Researcher: A phenylalanine in a helix of the target, a DUF1398 family protein from Bacillaceae, lies where two of our nanobody's loops meet.

The target is: MLDELSQRGINEYEIEVATGQATYKGVYKEFKTDSQVNLVVSDNFNRKKVLAAIANISLPFLAFLQEIAEAGIVSYRVLIQEKKVLYLGARGEEIEEQLKI

The starting nanobody is: QVQLQESGGGLVQAGGSLRLSCAASGRISSSYEMGWFRKAPGKEREFVAAISLSDGSTYYADSVKGRFAFSRDNAKNTVYLQMNSLKPEDTAVYYCVAILPPLGFTADDDFLGYWGQGTQVTVSS

Co-folded model of the target and the binder:
Amino acid sequence: MLDELSQRGINEYEIEVATGQATYKGVYKEFKTDSQVNLVVSDNFNRKKVLAAIANISLPFLAFLQEIAEAGIVSYRVLIQEKKVLYLGARGEEIEEQLKI
Amino acid sequence: QVQLQESGGGLVQAGGSLRLSCAASGRISSSYEMGWFRKAPGKEREFVAAISLSDGSTYYADSVKGRFAFSRDNAKNTVYLQMNSLKPEDTAVYYCVAILPPLGFTADDDFLGYWGQGTQVTVSS
Repeated sequence: MLDELSQRGINEYEIEVATGQATYKGVYKEFKTDSQVNLVVSDNFNRKKVLAAIANISLPFLAFLQEIAEAGIVSYRVLIQEKKVLYLGARGEEIEEQLKI
Repeated sequence: QVQLQESGGGLVQAGGSLRLSCAASGRISSSYEMGWFRKAPGKEREFVAAISLSDGSTYYADSVKGRFAFSRDNAKNTVYLQMNSLKPEDTAVYYCVAILPPLGFTADDDFLGYWGQGTQVTVSS
């Protein structure tokens, strides 16, 4: 739950799509996980494919990573207080998702 | 800490079935997801299937949907991939993986992804 992260002092986290590595950031702390996987990120950004993956709320995390890697996403940031996700492509492409409250 | 070991690979004729197993050396938190990838010669590694350990939801690559079924036995720390109606293009080394999603975080520094060593599946025509 995002609320649990916020209660532990975490304001945002960022995922590197190729590795699944997460970086958690708060006011007083920052830490990273290890690399968990080694996915190939497509050279071709595909906005429609990203939006389709976002809309499929039943995707396990691993499947979600695979789908957005194929769509050209290199990383995404979850801004916990803003309930917002920012997806980034290799050439500065951006997609914003507003999380439902 | 935890090691994953695949088994159940082998040689099978097209149309046949195999069941792959992935046994973990210790308990894996229900916050983890498990998955299968495969690597065929001359191709990039390909996602096959994933399962959430928290709610059992599964997802399959289009190339295997309807033919492969992912399942688990929590009492034995083991997940399975039942592979039916096998085709020569399913020939690959199959890897089991365990990953921790971002929301599974517990403030422990020991976030580790686990990969098995792989098991060969060869489907003859």

Modeller: That is the target's Phe61, numbering each chain sequentially. It sits between Pro60 and Leu62, facing the binder's CDR1 and CDR3. All structures and binding effects here are computed, and none is an experimental finding.

Researcher: The first mutation to the binder is Leu112Gln in CDR3, where leucine rests against target Asp34. Which way does predicted affinity shift?

Modeller: Upward, so this becomes the incumbent, the design to beat. Glutamine only grazes target Asp34 and Gln36, but probably suits that polar loop better. Elsewhere, binder Leu103 gains contact with target Leu2 and Leu5, while binder Phe105 and Phe111 lose some aromatic packing.

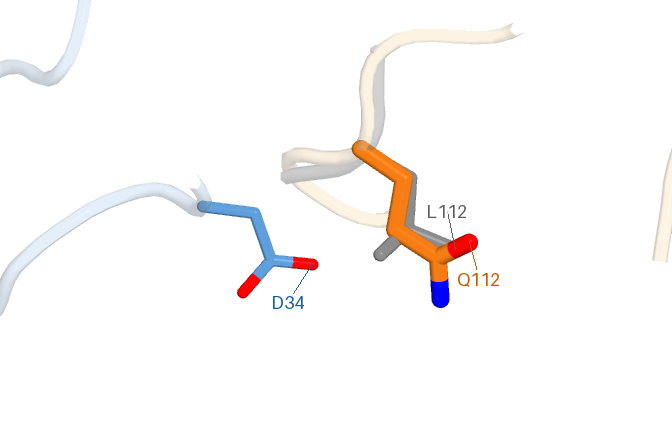
Leu112Gln beside target Asp34, with the old side chain gray, the new one orange and target residues blue. Each close-up shows one of several predicted models, with close polar atoms joined by dashes; the description keeps to bonds found in a majority of the models.

Researcher: Next come Tyr59Asp in CDR2, with Pro102Leu and Phe111Lys in CDR3. On the target, Tyr59 covers Leu59, Pro60 and Ala63 and hydrogen-bonds to Glu67; Pro102 touches Tyr13, Ile15 and Phe61; Phe111 meets Phe31 and Thr33. Does the modelled binder attach better?

Modeller: No, far less well, with no reliable binding position. Aspartate might repel target Glu67, but the three mutations cannot be judged separately.

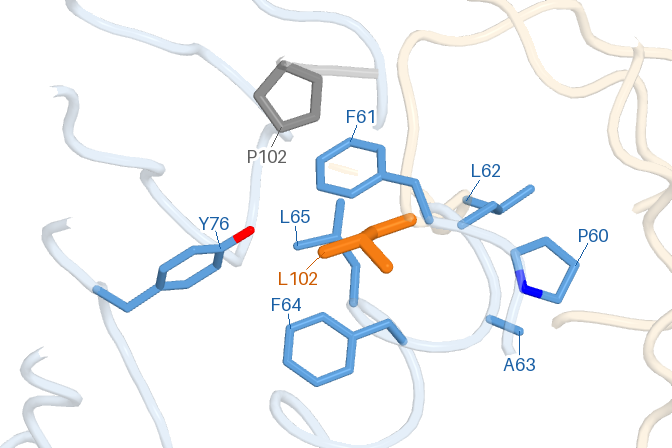
Pro102Leu near target Phe61 and Tyr76, with the variant overlaid on the earlier design's pose.

Researcher: In CDR2, Ala50 touches target Leu62. How does Ala50Tyr fare against the incumbent?

Modeller: Much worse in prediction. No convincing complex forms, probably because a large ring cannot fit where a methyl group sat.

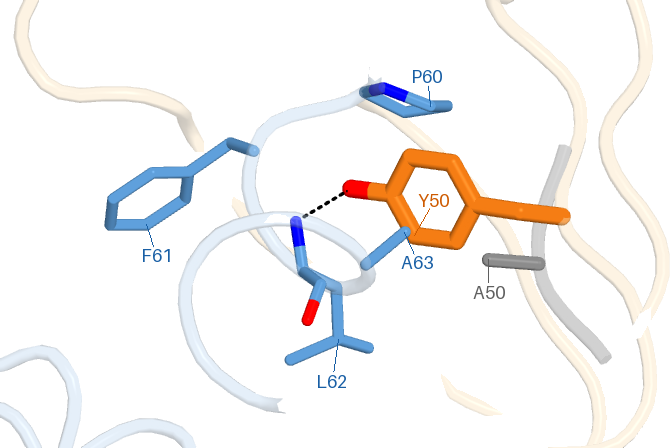
Ala50Tyr with target Pro60, Phe61, Leu62 and Ala63.

Researcher: This round combines Ser57Ala in CDR2 with Leu100Lys and Gly113Pro in CDR3. Ser57 skims target Ser58 and Pro60. Leu100 hydrogen-bonds through its backbone to target Gln36, which Gly113 just brushes. Is the binder predicted to be stickier?

Modeller: Yes, and all three enter the incumbent. Ala57 stays peripheral, Lys100 keeps the backbone bond, and Pro113 now packs against target Gln36, although binder Arg45 and Phe111 each lose a hydrogen bond. Proline may steady the loop, but no mutation can take the credit alone.

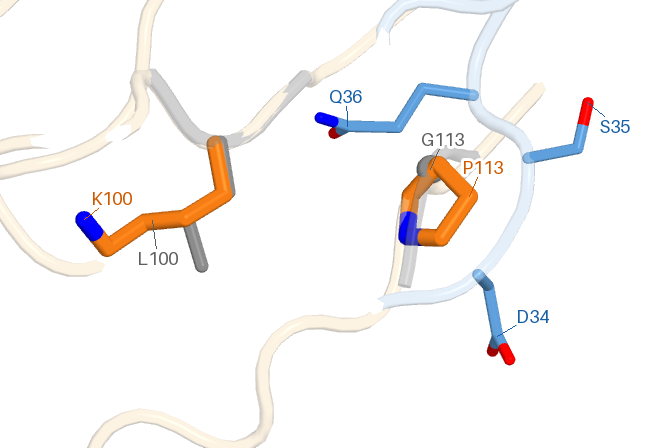
Leu100Lys and Gly113Pro beside target Asp34, Ser35 and Gln36.

Researcher: Glu33 in CDR1 lies against target Pro60 and Phe61 and hydrogen-bonds to the backbone of Phe61 and Leu62. Where does Glu33Arg send computed affinity?

Modeller: Sharply downward, leaving no trustworthy pose. Backbone NH groups at the start of a helix welcome a negative hydrogen-bond acceptor, so a long, positive donor is probably a mismatch.

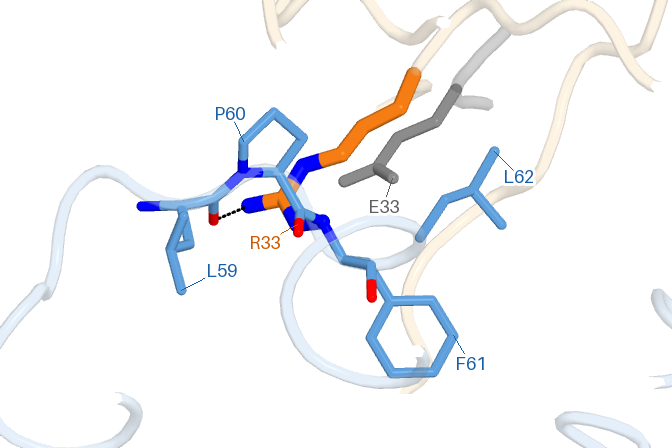
Glu33Arg facing target Pro60, Phe61 and Leu62.

Researcher: Pro101 in CDR3 leans on target Phe61. Does the binder attach better with Pro101Phe?

Modeller: No, attachment is predicted to be far weaker. The new ring still meets target Phe61, but binder Pro102 loses target Tyr13 and binder Leu103 loses target Leu2. Proline may be holding its neighbours in position.

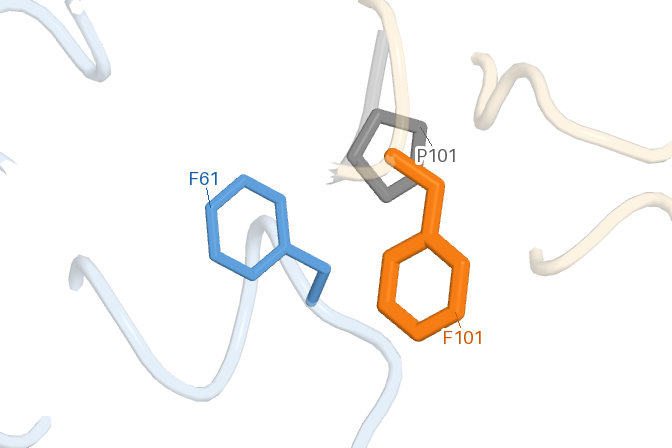
Pro101Phe next to target Phe61.

Researcher: Ile99, also in CDR3, contacts target Gln36, Phe61 and Leu62. How does Ile99Gln compare?

Modeller: It fares far worse in the model, which finds no dependable placement. Burying a polar amide against phenylalanine and leucine is probably costly.

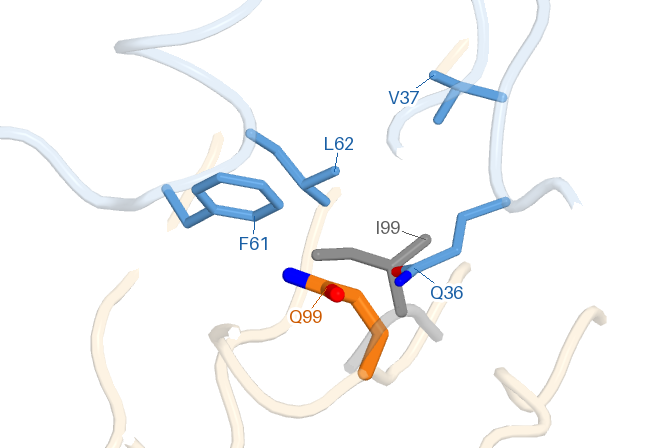
Ile99Gln among target Gln36, Val37, Phe61 and Leu62.

Researcher: Ala107 in CDR3 hardly reaches target Arg8. Does Ala107Pro make the binder stickier?

Modeller: No, it is predicted to be about equally sticky, so alanine stays. Proline is just as marginal a contact, which may explain the tolerance. Binder Gln112 gains a hydrogen bond to target Asp34 without evident benefit.

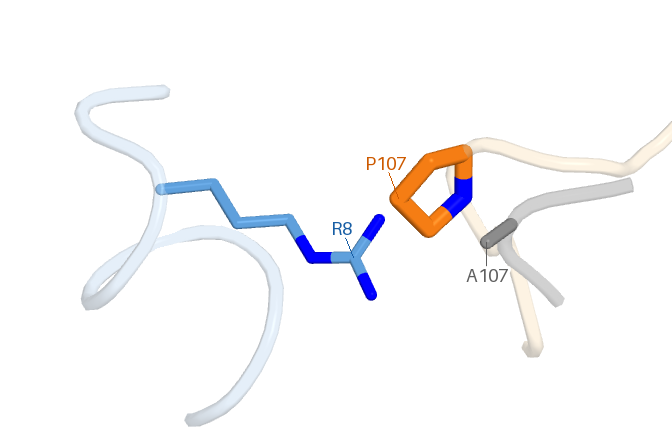
Ala107Pro near target Arg8.

Researcher: Glu33Ile replaces the CDR1 acid that bonds to the backbone of target Phe61 and Leu62. Which direction does affinity take?

Modeller: A steep drop is predicted. Isoleucine touches only target Pro60, and both hydrogen bonds vanish. Despite the greasy neighbours, this position seems to need an acceptor.

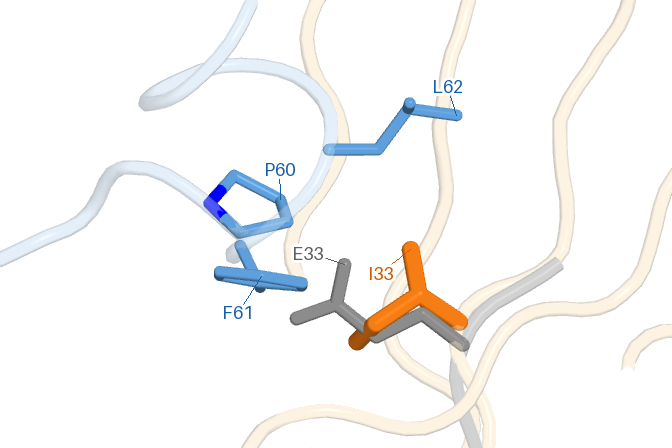
Glu33Ile with target Pro60, Phe61 and Leu62.

Researcher: Now CDR3 takes Pro102Gln, Ala107Thr and Pro113Ala together. Pro102 sits on target Tyr13, Ile15 and Phe61, Ala107 grazes target Arg8, and Pro113 meets target Gln36. Is modelled attachment better?

Modeller: No, much poorer. Gln102 adds a hydrogen bond to target Tyr24 and reaches Ala22, but loses Tyr13. Thr107 makes no lasting contact, Ala113 keeps its partner, and binder Leu103 leaves target Leu2 and Leu5. Removing two prolines may loosen the loop, though the blame cannot be divided.

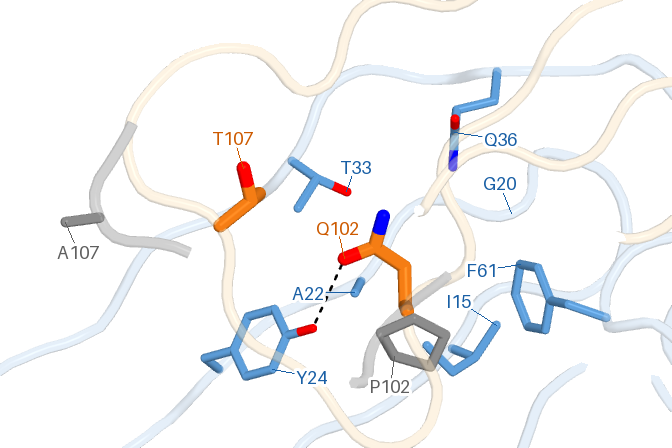
Pro102Gln and Ala107Thr with target residues including Ile15, Ala22, Tyr24 and Phe61.

Researcher: Besides that packing, Pro102 makes a backbone hydrogen bond to target Tyr24. How does Pro102Gly fare alone?

Modeller: Far worse by prediction, with no credible docking. Glycine offers neither the ring's surface nor its stiffness, and both may matter.

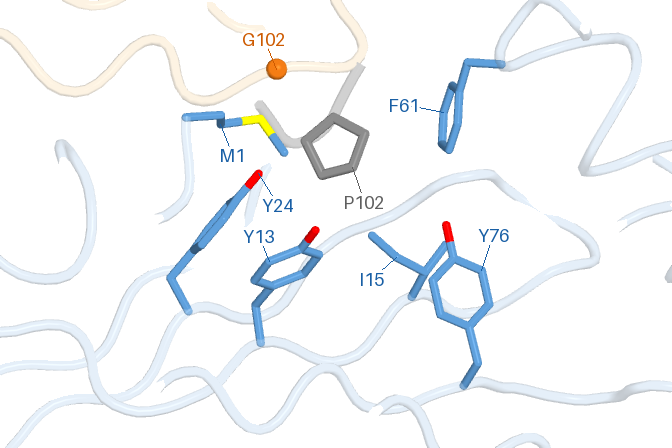
Pro102Gly near target Tyr13, Ile15, Tyr24 and Phe61.

Researcher: And Pro102Leu by itself, at that same spot against target Tyr13, Ile15 and Phe61? Is it stickier?

Modeller: No, it is expected to be much less sticky. Leucine keeps those partners and adds packing with target Ala22 and Tyr24, but the backbone bond goes, and binder Leu103 slips off target Leu2 and Leu5. Extra hydrophobic surface apparently cannot replace proline's shape.

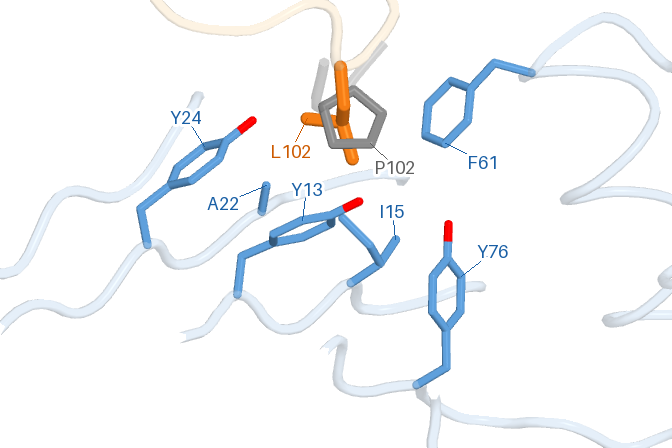
Pro102Leu among target Tyr13, Ile15, Ala22, Tyr24 and Phe61.

Researcher: Glu33Asp shortens the CDR1 side chain that bonds to the backbone of target Phe61 and Leu62. Which way does computed affinity move?

Modeller: Upward, making this the incumbent. Aspartate keeps both bonds and the packing, and binder Ser52 now settles against target Pro60. The shorter acid may cap the helix with less flexibility to lose and allow a closer fit.

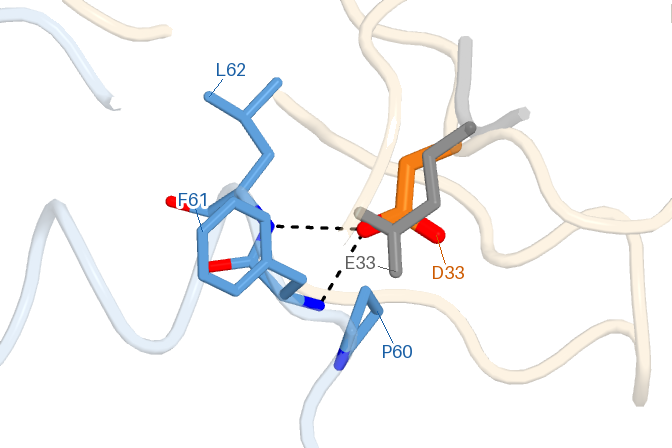
Glu33Asp facing target Pro60, Phe61 and Leu62.

Researcher: In this incumbent, Ala50 of CDR2 touches target Pro60 and Leu62. Does Ala50Asn attach better?

Modeller: No, far less well in prediction. Asparagine adds hydrogen bonds to the backbone of target Leu62 and Ala63, but binder Ser52 loses target Pro60. As with tyrosine, space is probably too tight, and the new bonds do not compensate.

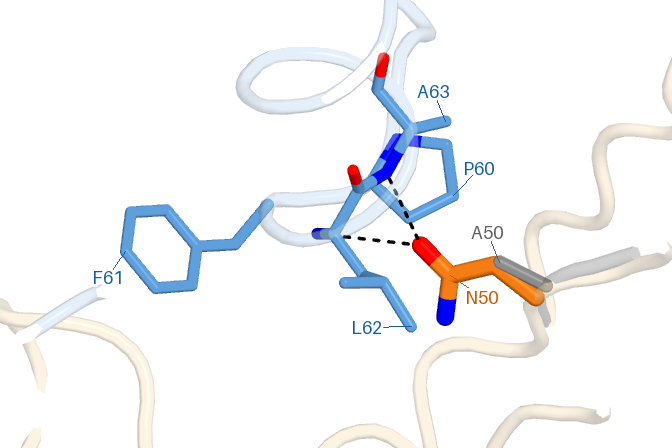
Ala50Asn beside target Pro60, Leu62 and Ala63.

Researcher: This round pairs Thr58Ser in CDR2 with Ile99Val and Pro113Leu in CDR3. Thr58 brushes target Pro60, Ile99 contacts target Gln36, Phe61 and Leu62, and Pro113 also meets Gln36. How does it fare?

Modeller: Much worse as modelled, without a settled pose. Valine might leave a gap and leucine might relax the loop, but neither is tested alone.

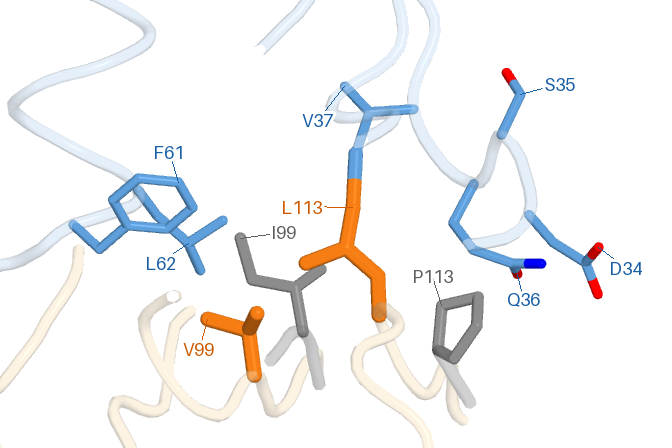
Ile99Val and Pro113Leu near target Gln36, Val37, Phe61 and Leu62.

Researcher: Ser52 in CDR2 rests on target Pro60. Does Ser52Met make the binder stickier?

Modeller: No, the prediction is far less sticky. Methionine still touches target Pro60 and nothing else shifts, so the contacts do not explain the loss.

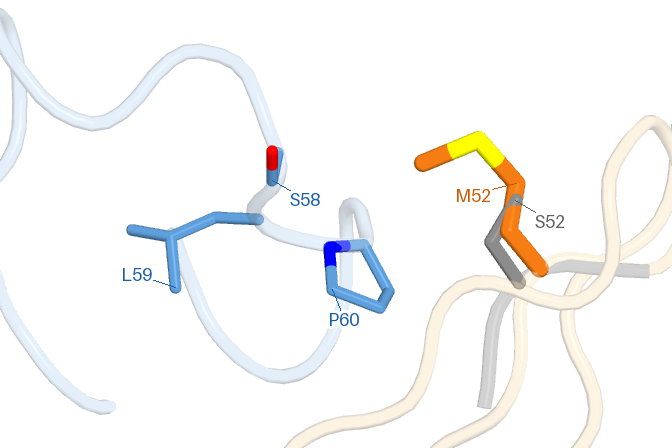
Ser52Met beside target Ser58, Leu59 and Pro60.

Researcher: Next are Tyr59Ile in CDR2, with Ile99Tyr and Pro101Phe in CDR3. Tyr59 spans target Leu59, Pro60, Ala63 and Glu67, while Ile99 and Pro101 both touch target Phe61. Where does predicted affinity go?

Modeller: Far down, and the binder cannot be placed with confidence. Pro101Phe was already damaging alone, so this says little about the other two.

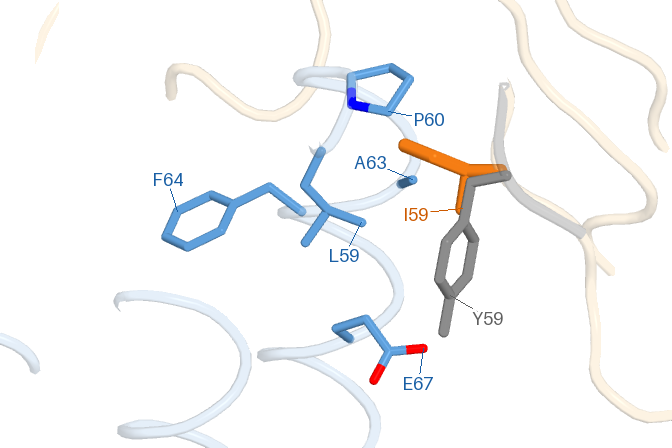
Tyr59Ile near target Leu59, Pro60, Ala63 and Glu67, with the variant overlaid on the earlier design's pose.

Researcher: Gly35 in CDR1 only just reaches target Leu62. Does the binder attach better with Gly35Ala?

Modeller: No, it is expected to attach far less well. Alanine's own contact stays faint, but binder Asp33 loses its bond to target Leu62, and binder Ala50 loses its packing there. One added methyl group seems enough to nudge that leucine away.

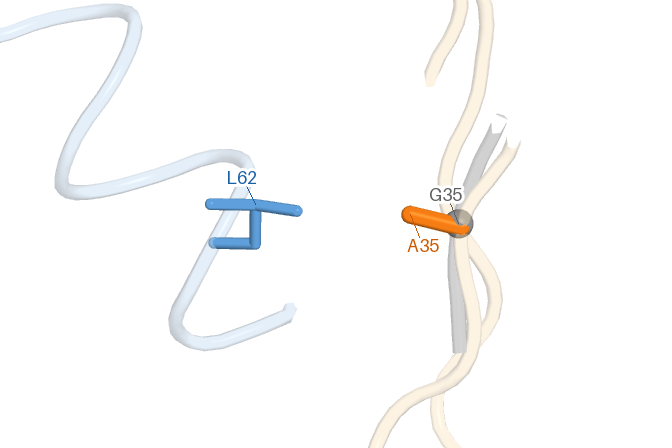
Gly35Ala near target Leu62.

Researcher: Which design comes out best overall?

Modeller: The one carrying Glu33Asp, Ser57Ala, Leu100Lys, Leu112Gln and Gly113Pro. It is predicted to bind far better than the start, with moderate confidence in the interface.

Its sequence is: QVQLQESGGGLVQAGGSLRLSCAASGRISSSYDMGWFRKAPGKEREFVAAISLSDGATYYADSVKGRFAFSRDNAKNTVYLQMNSLKPEDTAVYYCVAIKPPLGFTADDDFQPYWGQGTQVTVSS

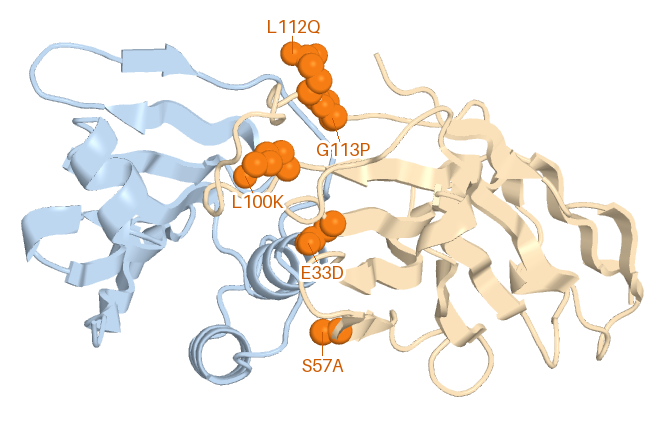
The final complex, with the target pale blue, the binder pale orange and side chains that differ from the start as orange spheres.

Researcher: So what does this target want from a binder?

Modeller: The predictions favor a close fit around target Pro60, Phe61 and Leu62. That means a short acid at binder position 33 for the exposed backbone, hydrophobic Ile99 alongside, and small residues at 35, 50 and 52. Prolines at 101 and 102 appear to shape CDR3 so that binder Leu103 and Phe105 reach the target's N-terminal helix and nearby tyrosines.

Binder Tyr59 bonds to target Glu67, and framework Phe37 and Phe47 flank target Leu62, though none is tested alone. The gains outside the centre come with glutamine at 112, beside the polar loop at target Asp34, and with Ala57, Lys100 and Pro113 as a group.

The predictions disfavor a positive or hydrophobic residue at 33, a polar one at 99, extra bulk near target Pro60 and Leu62, and replacing Pro101 or Pro102, even when the substitute adds contacts.